The target is a DUF6572 domain-containing protein from Bacteria, and the binder is a 78-residue minibinder.

Target sequence: MSLDNTRIIDAVGIEAATGCTVLTITDHWDWEDEHTHLLALQEKLNSYFEFVESGQLAETRPGVSKGRVRINVVSRFPMPSVGRDLISKASDVARQIDIEVTTEHYAGSAPLQ
Starting binder sequence: NKELLDEAYLKLFDRLFKYALKRTAEEQGVNLSDEEINYFMNILREAFIEFSKEGKIKEFIKFAQELIKKFIEAYKKQ

Structure prediction before any mutation:
């Protein structure tokens, strides 16, 4: 489950429009407990950064080493300002290591059509 | 809650700036020992505490990025 296990990479894919490797964090938690939510989100982000920096991504997908990497956080519930701020600050630093960090809100569980 | 947000930032920044230091050193042909990396990270953690007391996290980020450059320049012997 999304943030219930912060050690799992929820999804890896290629964004056809850009050729970018996209690592998806699914975040299905509401924001009633902002403290726990923020700590879980940062822990999951750190697991994703480790996955990229350790070379595990390249081992899993050998053709990816030359492409750009993007971590996308897909939130079930609208992210509050504290959450958006965490992502913004992570994005500012991650660009120094050529990783983009983005968010999107997706309220449904149905496939995008 | 400032203390909640500061804890999340510190854990995230600790990982990100450690990676940024290592990568910048590699790109510039500088070999840093684990002890030198830890020394840098301790300076960074202490700086974060001071900047966060004033709510200046954005300024901390810029400070940390510049500190990486200066730290690596000191080791380049150019």
């Amino acid at each position: 489950m999304s943030l219930d296990n912060t050690r799992i990479i929820d999804a890896v894919g290629i964004e056809a429009a850009t050729g970018c490797t996209v690592l998806t964090i699914t975040d299905h938690w509401d924001w009633e407990d902002e403290h726990t939510h923020l700590l879980a989100l940062q822990e999951k982000l750190n697991s994703y950064f480790e996955f990229v920096e350790s070379g595990q991504l390249a081992e899993t997908r050998p053709g990816v080493s030359k492409g750009r990497v993007r971590i996308n956080v897909v939130s079930r519930f609208p992210m509050p300002s504290v959450g958006r701020d965490l992502i913004s600050k992570a994005s500012d630093v991650a660009r120094q290591i050529d990783i983009e960090v983005t968010t999107e809100h997706y309220a449904g569980s149905a496939p995008l059509q | 809650n400032k203390e909640l947000l500061d804890e999340a930032y510190l854990k995230l920044f600790d990982r990100l700036f450690k990676y940024a230091l290592k990568r910048t050193a590699e790109e510039q042909g500088v070999n840093l020992s684990d002890e030198e990396i830890n020394y840098f990270m301790n300076i960074l953690r202490e700086a974060f505490i001071e900047f966060s007391k004033e709510g200046k996290i954005k300024e901390f980020i810029k400070f940390a990025q510049e500190l990486i450059k200066k730290f690596i320049e000191a080791y380049k012997k150019q």

Every structure and every binding effect described here is computed, not measured, and would need experiments to confirm it.

What happens when Lys58, on the binder's third helix, changes to the opposite charge in Lys58Asp? Predicted affinity is far higher, and the mutation joins the running best. In the starting design, the binder's Lys58 only grazes the target's Lys89, and both side chains are positive. Asp58 forms a salt bridge with Lys89 instead. It also comes near the target's Asp92, which is negative too, so the new position is not free of strain. Since this is the only mutation, the gain belongs to it, and the likely reason is that a poor charge match has become a good one.

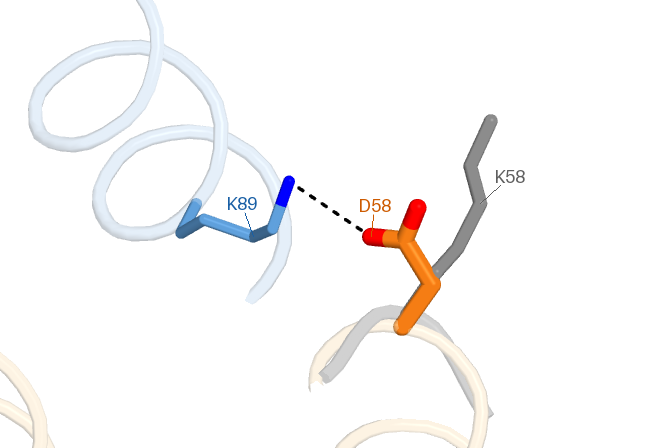
Close-up of Lys58Asp beside the target's Lys89, with the old side chain in gray, the new one in orange and the target in blue. Each close-up shows one of several predicted models, with close polar atoms joined by dashes; the discussion ignores those that don't recur across predictions.

Can the first helix be tuned at two places at once, with Ala8Val/Arg23Lys? This design has higher predicted affinity than the running best and replaces it. Ala8 touches only the target's Leu38, while Val8 also reaches Leu39, Gln42 and Leu86. At position 23, Lys keeps its salt bridge with the target's Asp98 and its contact with Ile97, but gives up Arg's salt bridge with Glu53 and its hydrogen bond to the backbone of Ile97. The larger greasy side chain at position 8 probably helps, though the two mutations were not tested apart.

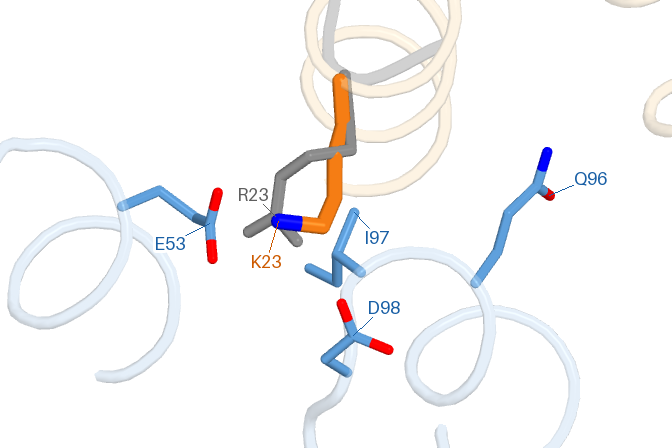
Close-up of Arg23Lys near the target's Glu53, Gln96, Ile97 and Asp98.

What if two large side chains in the middle of the first helix are replaced, as in Tyr9Arg/Leu16Phe? Predicted affinity is far lower, and the running best stands. Before the change, Tyr9 lies against the target's Leu86 and Lys89 and hydrogen-bonds to the backbone of Leu86, while Leu16 nestles among Phe49, Ala90, Val93 and Ala94. Afterwards, neither new side chain settles into a position the model trusts, so there are no new contacts to compare. One plausible problem is that Arg9 brings a positive charge to the neighborhood of Lys89, but the pair leaves the blame undivided.

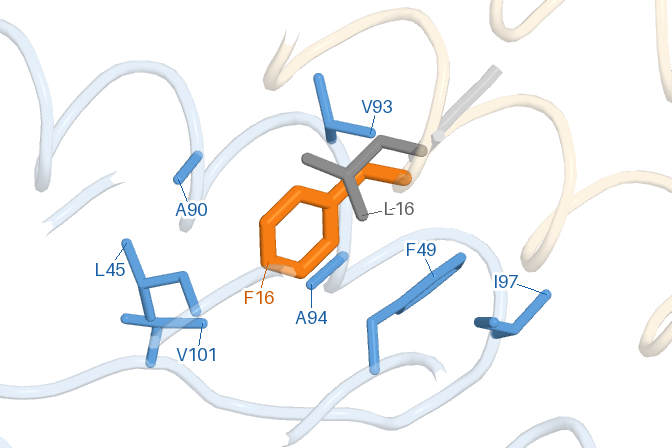
Close-up of Leu16Phe with the target's Leu45, Phe49, Ala90, Val93, Ala94, Ile97 and Val101.

How does the first helix respond to a more polar residue near its start and a less polar one further along, in Leu4Gln/Tyr19Leu? Predicted affinity is higher, so both mutations are carried forward. Leu4 merely rests against the target's His35, whereas Gln4 keeps that contact and adds a hydrogen bond. Leu19 still touches Phe49, Glu50 and Glu53, though it loses Tyr19's contact with Ile97. Elsewhere, the binder's Glu7 gains a hydrogen bond to His35, while Lys23 loses its salt bridge with Asp98. A polar partner for His35 is a sensible part of the explanation, but the share owed to each mutation is unknown.

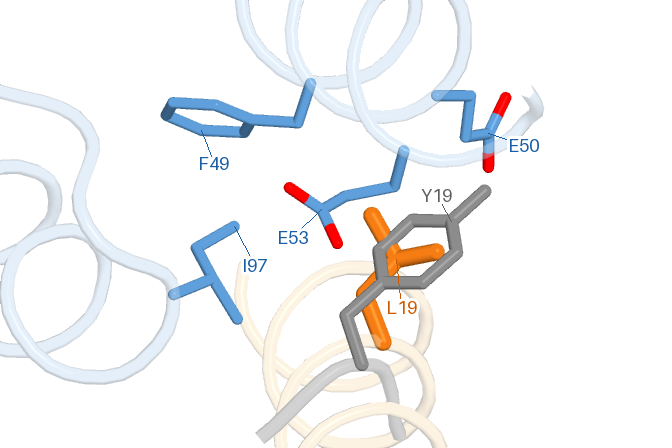
Close-up of Tyr19Leu near the target's Phe49, Glu50, Glu53 and Ile97.

Does it matter which long side chains sit at positions 11 and 15 of the first helix, as tested by Lys11Leu/Arg15Lys? Predicted affinity is about the same, and the running best is kept. Leu11 still touches the target's Gln42, and its backbone still hydrogen-bonds to Asn46, but contact with Leu39 is gone. Lys15 does everything Arg15 did, resting on Asn46 and pairing with Glu50. That is easy to understand, because both residues are long and positively charged. Glu7 loses its contacts with His35 and Leu39, while Leu19 picks up Ile97.

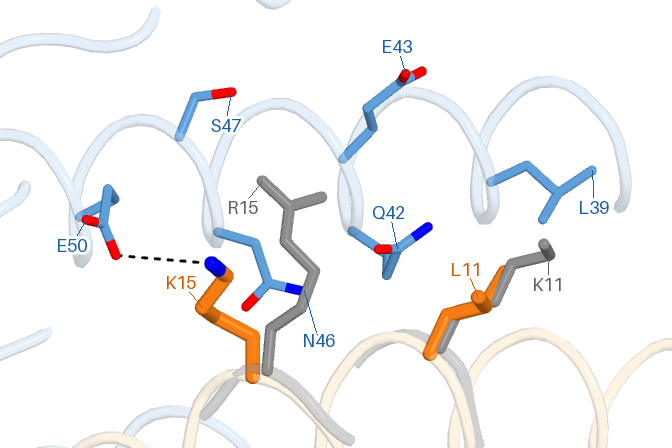
Close-up of Lys11Leu/Arg15Lys with the target's Leu39, Gln42, Glu43, Asn46, Ser47 and Glu50.

Is there room for a bulkier side chain at position 12 of the first helix, with Leu12Phe? Predicted affinity hardly moves, and the running best remains in place. Leu12 lies against the target's Gln42 and Ala90, and Phe12 extends that to Leu45, Asn46, Phe49 and Leu86. The backbone hydrogen bonds to Gln42 and Asn46 survive. Against this, Glu7 lets go of Leu39, and Lys11 loses both its contact with Gln42 and its backbone hydrogen bond to Asn46. The extra aromatic contact may simply be offset by those losses next door.

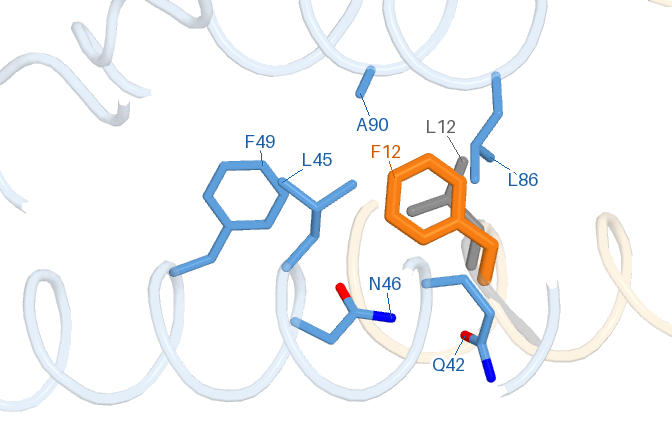
Close-up of Leu12Phe with the target's Gln42, Leu45, Asn46, Phe49, Leu86 and Ala90.

Are the charges at positions 7 and 11 needed, or will neutral side chains do, as in Glu7Gln/Lys11Gln? The computed affinity is essentially unchanged, so the running best carries on. Glu7 hydrogen-bonds to the target's His35 and touches Leu39, while Gln7 holds on to nothing reliably. Gln11 loses Leu39 but forms a hydrogen bond to Gln42, and its backbone bond to Asn46 persists. The new polar contact at position 11 may make up for what position 7 gives away.

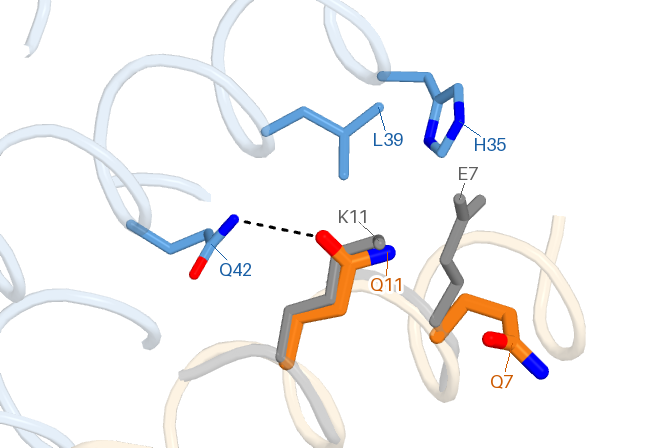
Close-up of Glu7Gln/Lys11Gln with the target's His35, Leu39 and Gln42.

Would an aromatic ring at position 19, together with a trimmed side chain on the third helix, suit this surface, as in Leu19Phe/Ile61Val? Predicted affinity is lower, and the running best stays. Phe19 keeps every contact of Leu19 and adds the target's Ile97. Val61, however, touches only Val93, where Ile61 also reached Lys89. Leu12 loses its backbone hydrogen bonds to Gln42 and Asn46 as well. The shorter side chain at position 61 may cost something, but Phe19 cannot be cleared while the two are tested together.

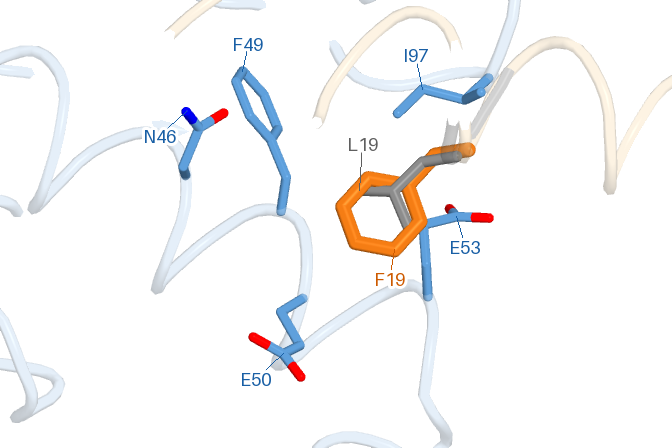
Close-up of Leu19Phe near the target's Asn46, Phe49, Glu50, Glu53 and Ile97.

Can the greasy contacts be rebalanced, with more bulk at position 8 and less at position 19, through Val8Ile/Leu19Val? This design has lower predicted affinity and is set aside. Ile8 gains the target's His35 but loses Leu86. Val19 reaches Ile97 yet gives up Phe49 and Glu50, and Glu7 loses its contacts with His35 and Leu39. Val is smaller than Leu, so position 19 may no longer fill its space, though Ile8 could share the responsibility.

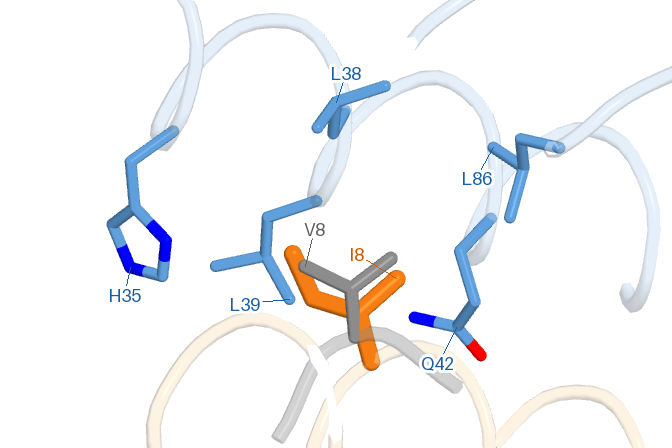
Close-up of Val8Ile with the target's His35, Leu38, Leu39, Gln42 and Leu86.

What do more polar side chains do at positions 16 and 19, in Leu16Tyr/Leu19Arg? Predicted affinity is lower, leaving the running best as it was. Tyr16 forms hydrogen bonds to the target's Gln96 and to the backbone of Val93, but no longer touches Ala90. Arg19 makes a salt bridge with Glu53 and stays against Glu50, but loses Phe49. On paper these are attractive polar contacts. The prediction suggests that they do not repay the greasy contact lost.

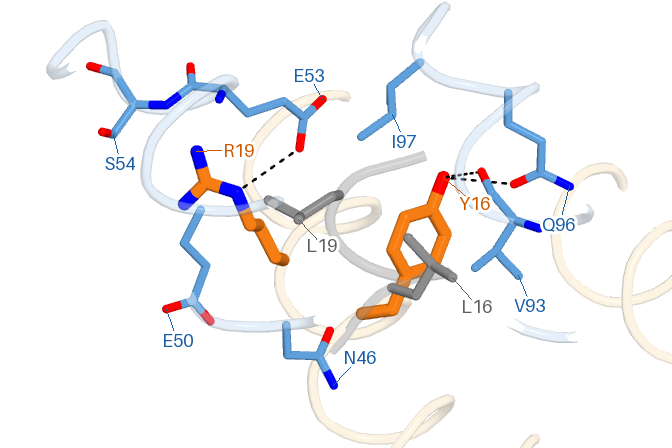
Close-up of Leu16Tyr/Leu19Arg with the target's Asn46, Glu50, Glu53, Ser54, Val93, Gln96 and Ile97.

Glu27, near the end of the first helix, is negatively charged; what does reversing that charge with Glu27Lys do? Predicted affinity stays about level, and the mutation is not adopted. Glu27 sits near the target's Asp98, like charge beside like, whereas Lys27 forms a salt bridge with it. Lys23 also gains contact with Glu53, while Asp58 no longer rests against Lys89. By charge alone an improvement would be expected, and the contacts do not clearly explain why none appears.

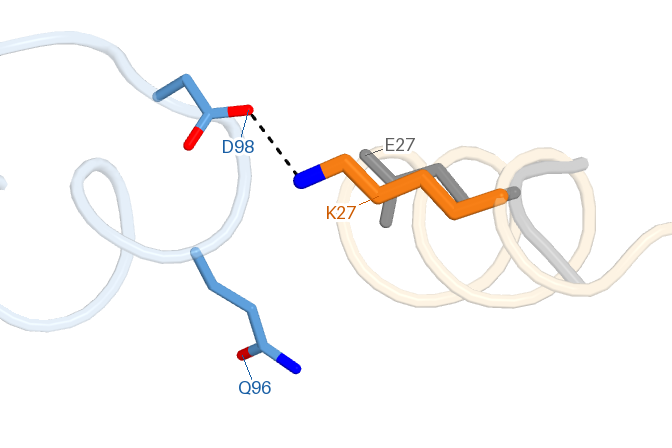
Close-up of Glu27Lys near the target's Gln96 and Asp98.

Does Arg belong at position 23 when position 11 is made greasy, as in Lys11Leu/Lys23Arg? Predicted affinity is much the same, and the running best holds. Arg23 keeps the salt bridge with the target's Glu53, adds one with Asp98, and hydrogen-bonds to the backbone of Ile97. Leu11 drops its contact with Leu39, as does Glu7, and Asp58 loses its contact with Lys89. The added polar contacts may be balanced by these losses.

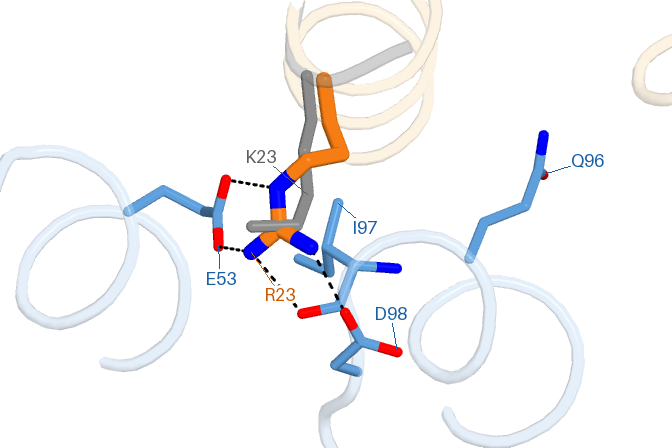
Close-up of Lys23Arg with the target's Glu53, Gln96, Ile97 and Asp98.

How much does the aromatic ring at position 17 matter, when it is exchanged alongside a neighbor in Arg15Lys/Phe17Asn? There is no real change in predicted affinity, so the running best is retained. Lys15 again keeps the contact with the target's Asn46 and the salt bridge with Glu50. Phe17 lies against Val93, while the smaller, polar Asn17 just brushes Val93 and Gln96. Leu12 loses contact with Gln42, but Ile61 gains Asp92 and Leu19 gains Ile97. Phe17 may therefore contribute little, or its loss may be offset elsewhere.

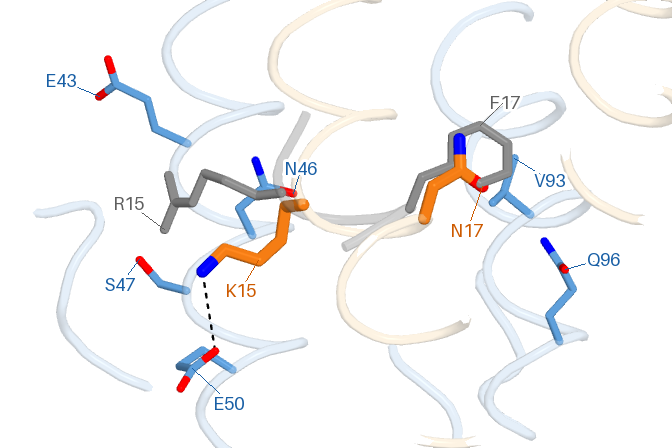
Close-up of Arg15Lys/Phe17Asn with the target's Glu43, Asn46, Ser47, Glu50, Val93 and Gln96.

What follows from trimming two greasy residues of the first helix, in Leu12Val/Phe17Leu? Predicted affinity is lower, and neither mutation is kept. Val12 only skims the target's Gln42, Asn46, Phe49, Leu86 and Ala90, without the firm contacts and backbone hydrogen bonds of Leu12. Leu17 still rests against Val93. Glu7 also loses its contacts with His35 and Leu39. The smaller side chain at position 12 is the likelier weakness, though the pair does not prove it.

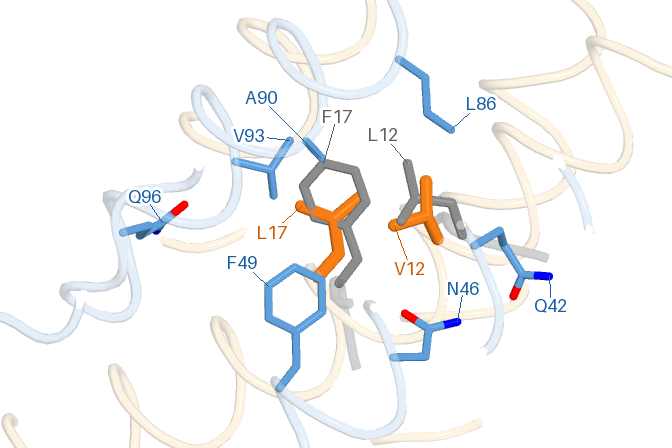
Close-up of Leu12Val/Phe17Leu with the target's Gln42, Asn46, Phe49, Leu86, Ala90, Val93 and Gln96.

Can greasy side chains of a different shape serve at positions 4 and 61, as in Gln4Met/Ile61Leu? The model gives lower predicted affinity, and the running best is unchanged. Met4 still touches the target's His35 but cannot replace the hydrogen bond made by Gln4. Leu61 stays against Lys89 and loses Val93. Losing a polar partner for His35 is a reasonable suspect, with the change at position 61 as another.

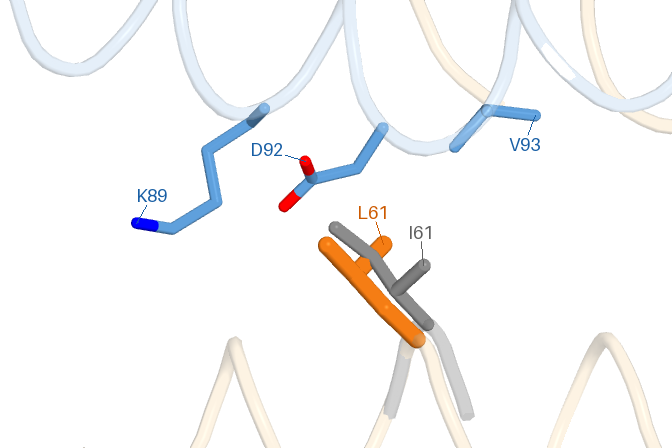
Close-up of Ile61Leu near the target's Lys89, Asp92 and Val93.

What if polar groups are added at positions 13 and 20 of the first helix, with Phe13Tyr/Ala20Lys? Predicted affinity is far lower, and the running best stays put. The contacts at these positions look no poorer: Tyr13 still rests on the target's Val93, and Lys20 adds Ile97 and a hydrogen bond to the backbone of Gln96. Small losses appear elsewhere, including Val8's contact with Gln42. Nothing in these contacts accounts for so large a drop.

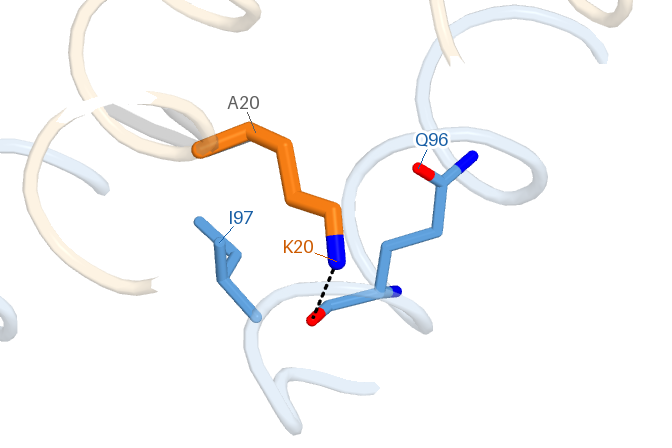
Close-up of Ala20Lys near the target's Gln96 and Ile97.

Does a modest greasy side chain at position 20 work alongside a positive one on the third helix, in Ala20Val/Gln65Lys? Predicted affinity is about equal to that of the running best, which is kept. Val20 adds the target's Ile97 to Ala20's contact with Gln96. Lys65 trades a hydrogen bond to the backbone of Asp92 for a salt bridge with that residue's side chain, and also touches Gln96. Leu16 loses Ala90 and Asp58 loses its contact with Lys89, which may cancel the gains.

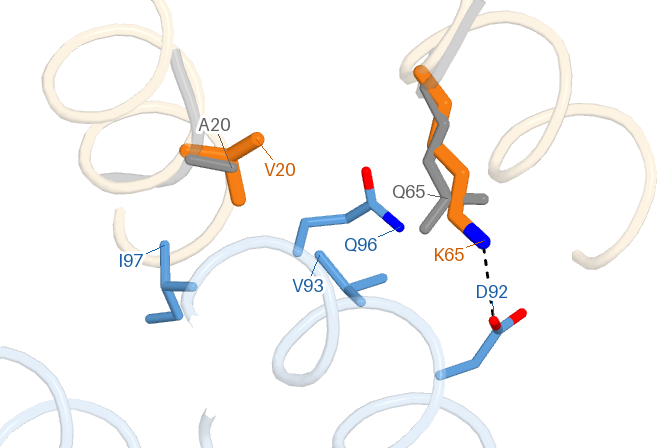
Close-up of Ala20Val/Gln65Lys with the target's Asp92, Val93, Gln96 and Ile97.

The overall best is therefore the design carrying Leu4Gln, Ala8Val, Tyr19Leu, Arg23Lys and Lys58Asp. Its predicted affinity is far higher than that of the starting design.

Final binder sequence: NKEQLDEVYLKLFDRLFKLALKKTAEEQGVNLSDEEINYFMNILREAFIEFSKEGKIDEFIKFAQELIKKFIEAYKKQ

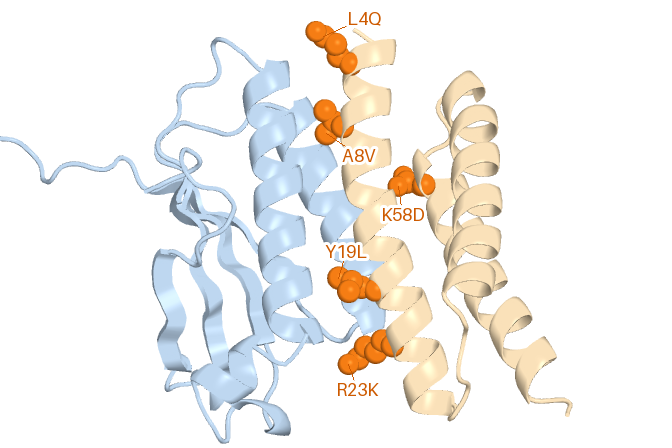
The whole final complex, with the target in pale blue, the binder in pale orange and the side chains that differ from the start as orange spheres.

What, then, does this target want from a binder? The predictions favor a first helix with a greasy face lying along the target's Leu38, Leu39, Phe49, Leu86, Ala90 and Val93. Val suits position 8 and Leu suits positions 12, 16 and 19. Phe is tolerated at 12, but the designs with Val there, or with Phe or Tyr at 16, do worse. At 19, Phe, Val and Arg all appear in weaker designs. Most of these were tested in pairs, so the preferences are likely rather than settled.

Around that face, the predictions favor matched polarity. The clearest lesson is an acidic residue at 58 to meet the target's Lys89. Gln at 4 suits His35, Tyr at 9 and Ile at 61 look worth keeping, and a positive residue at 15 pairs with Glu50, with Arg and Lys faring alike. Positions 7, 11, 23, 27 and 65 look more forgiving. What to avoid is trading greasy contact for new polar bonds, placing a positive charge near Lys89, or combining Tyr13 with Lys20, a pairing that is predicted to be costly for reasons the contacts do not reveal.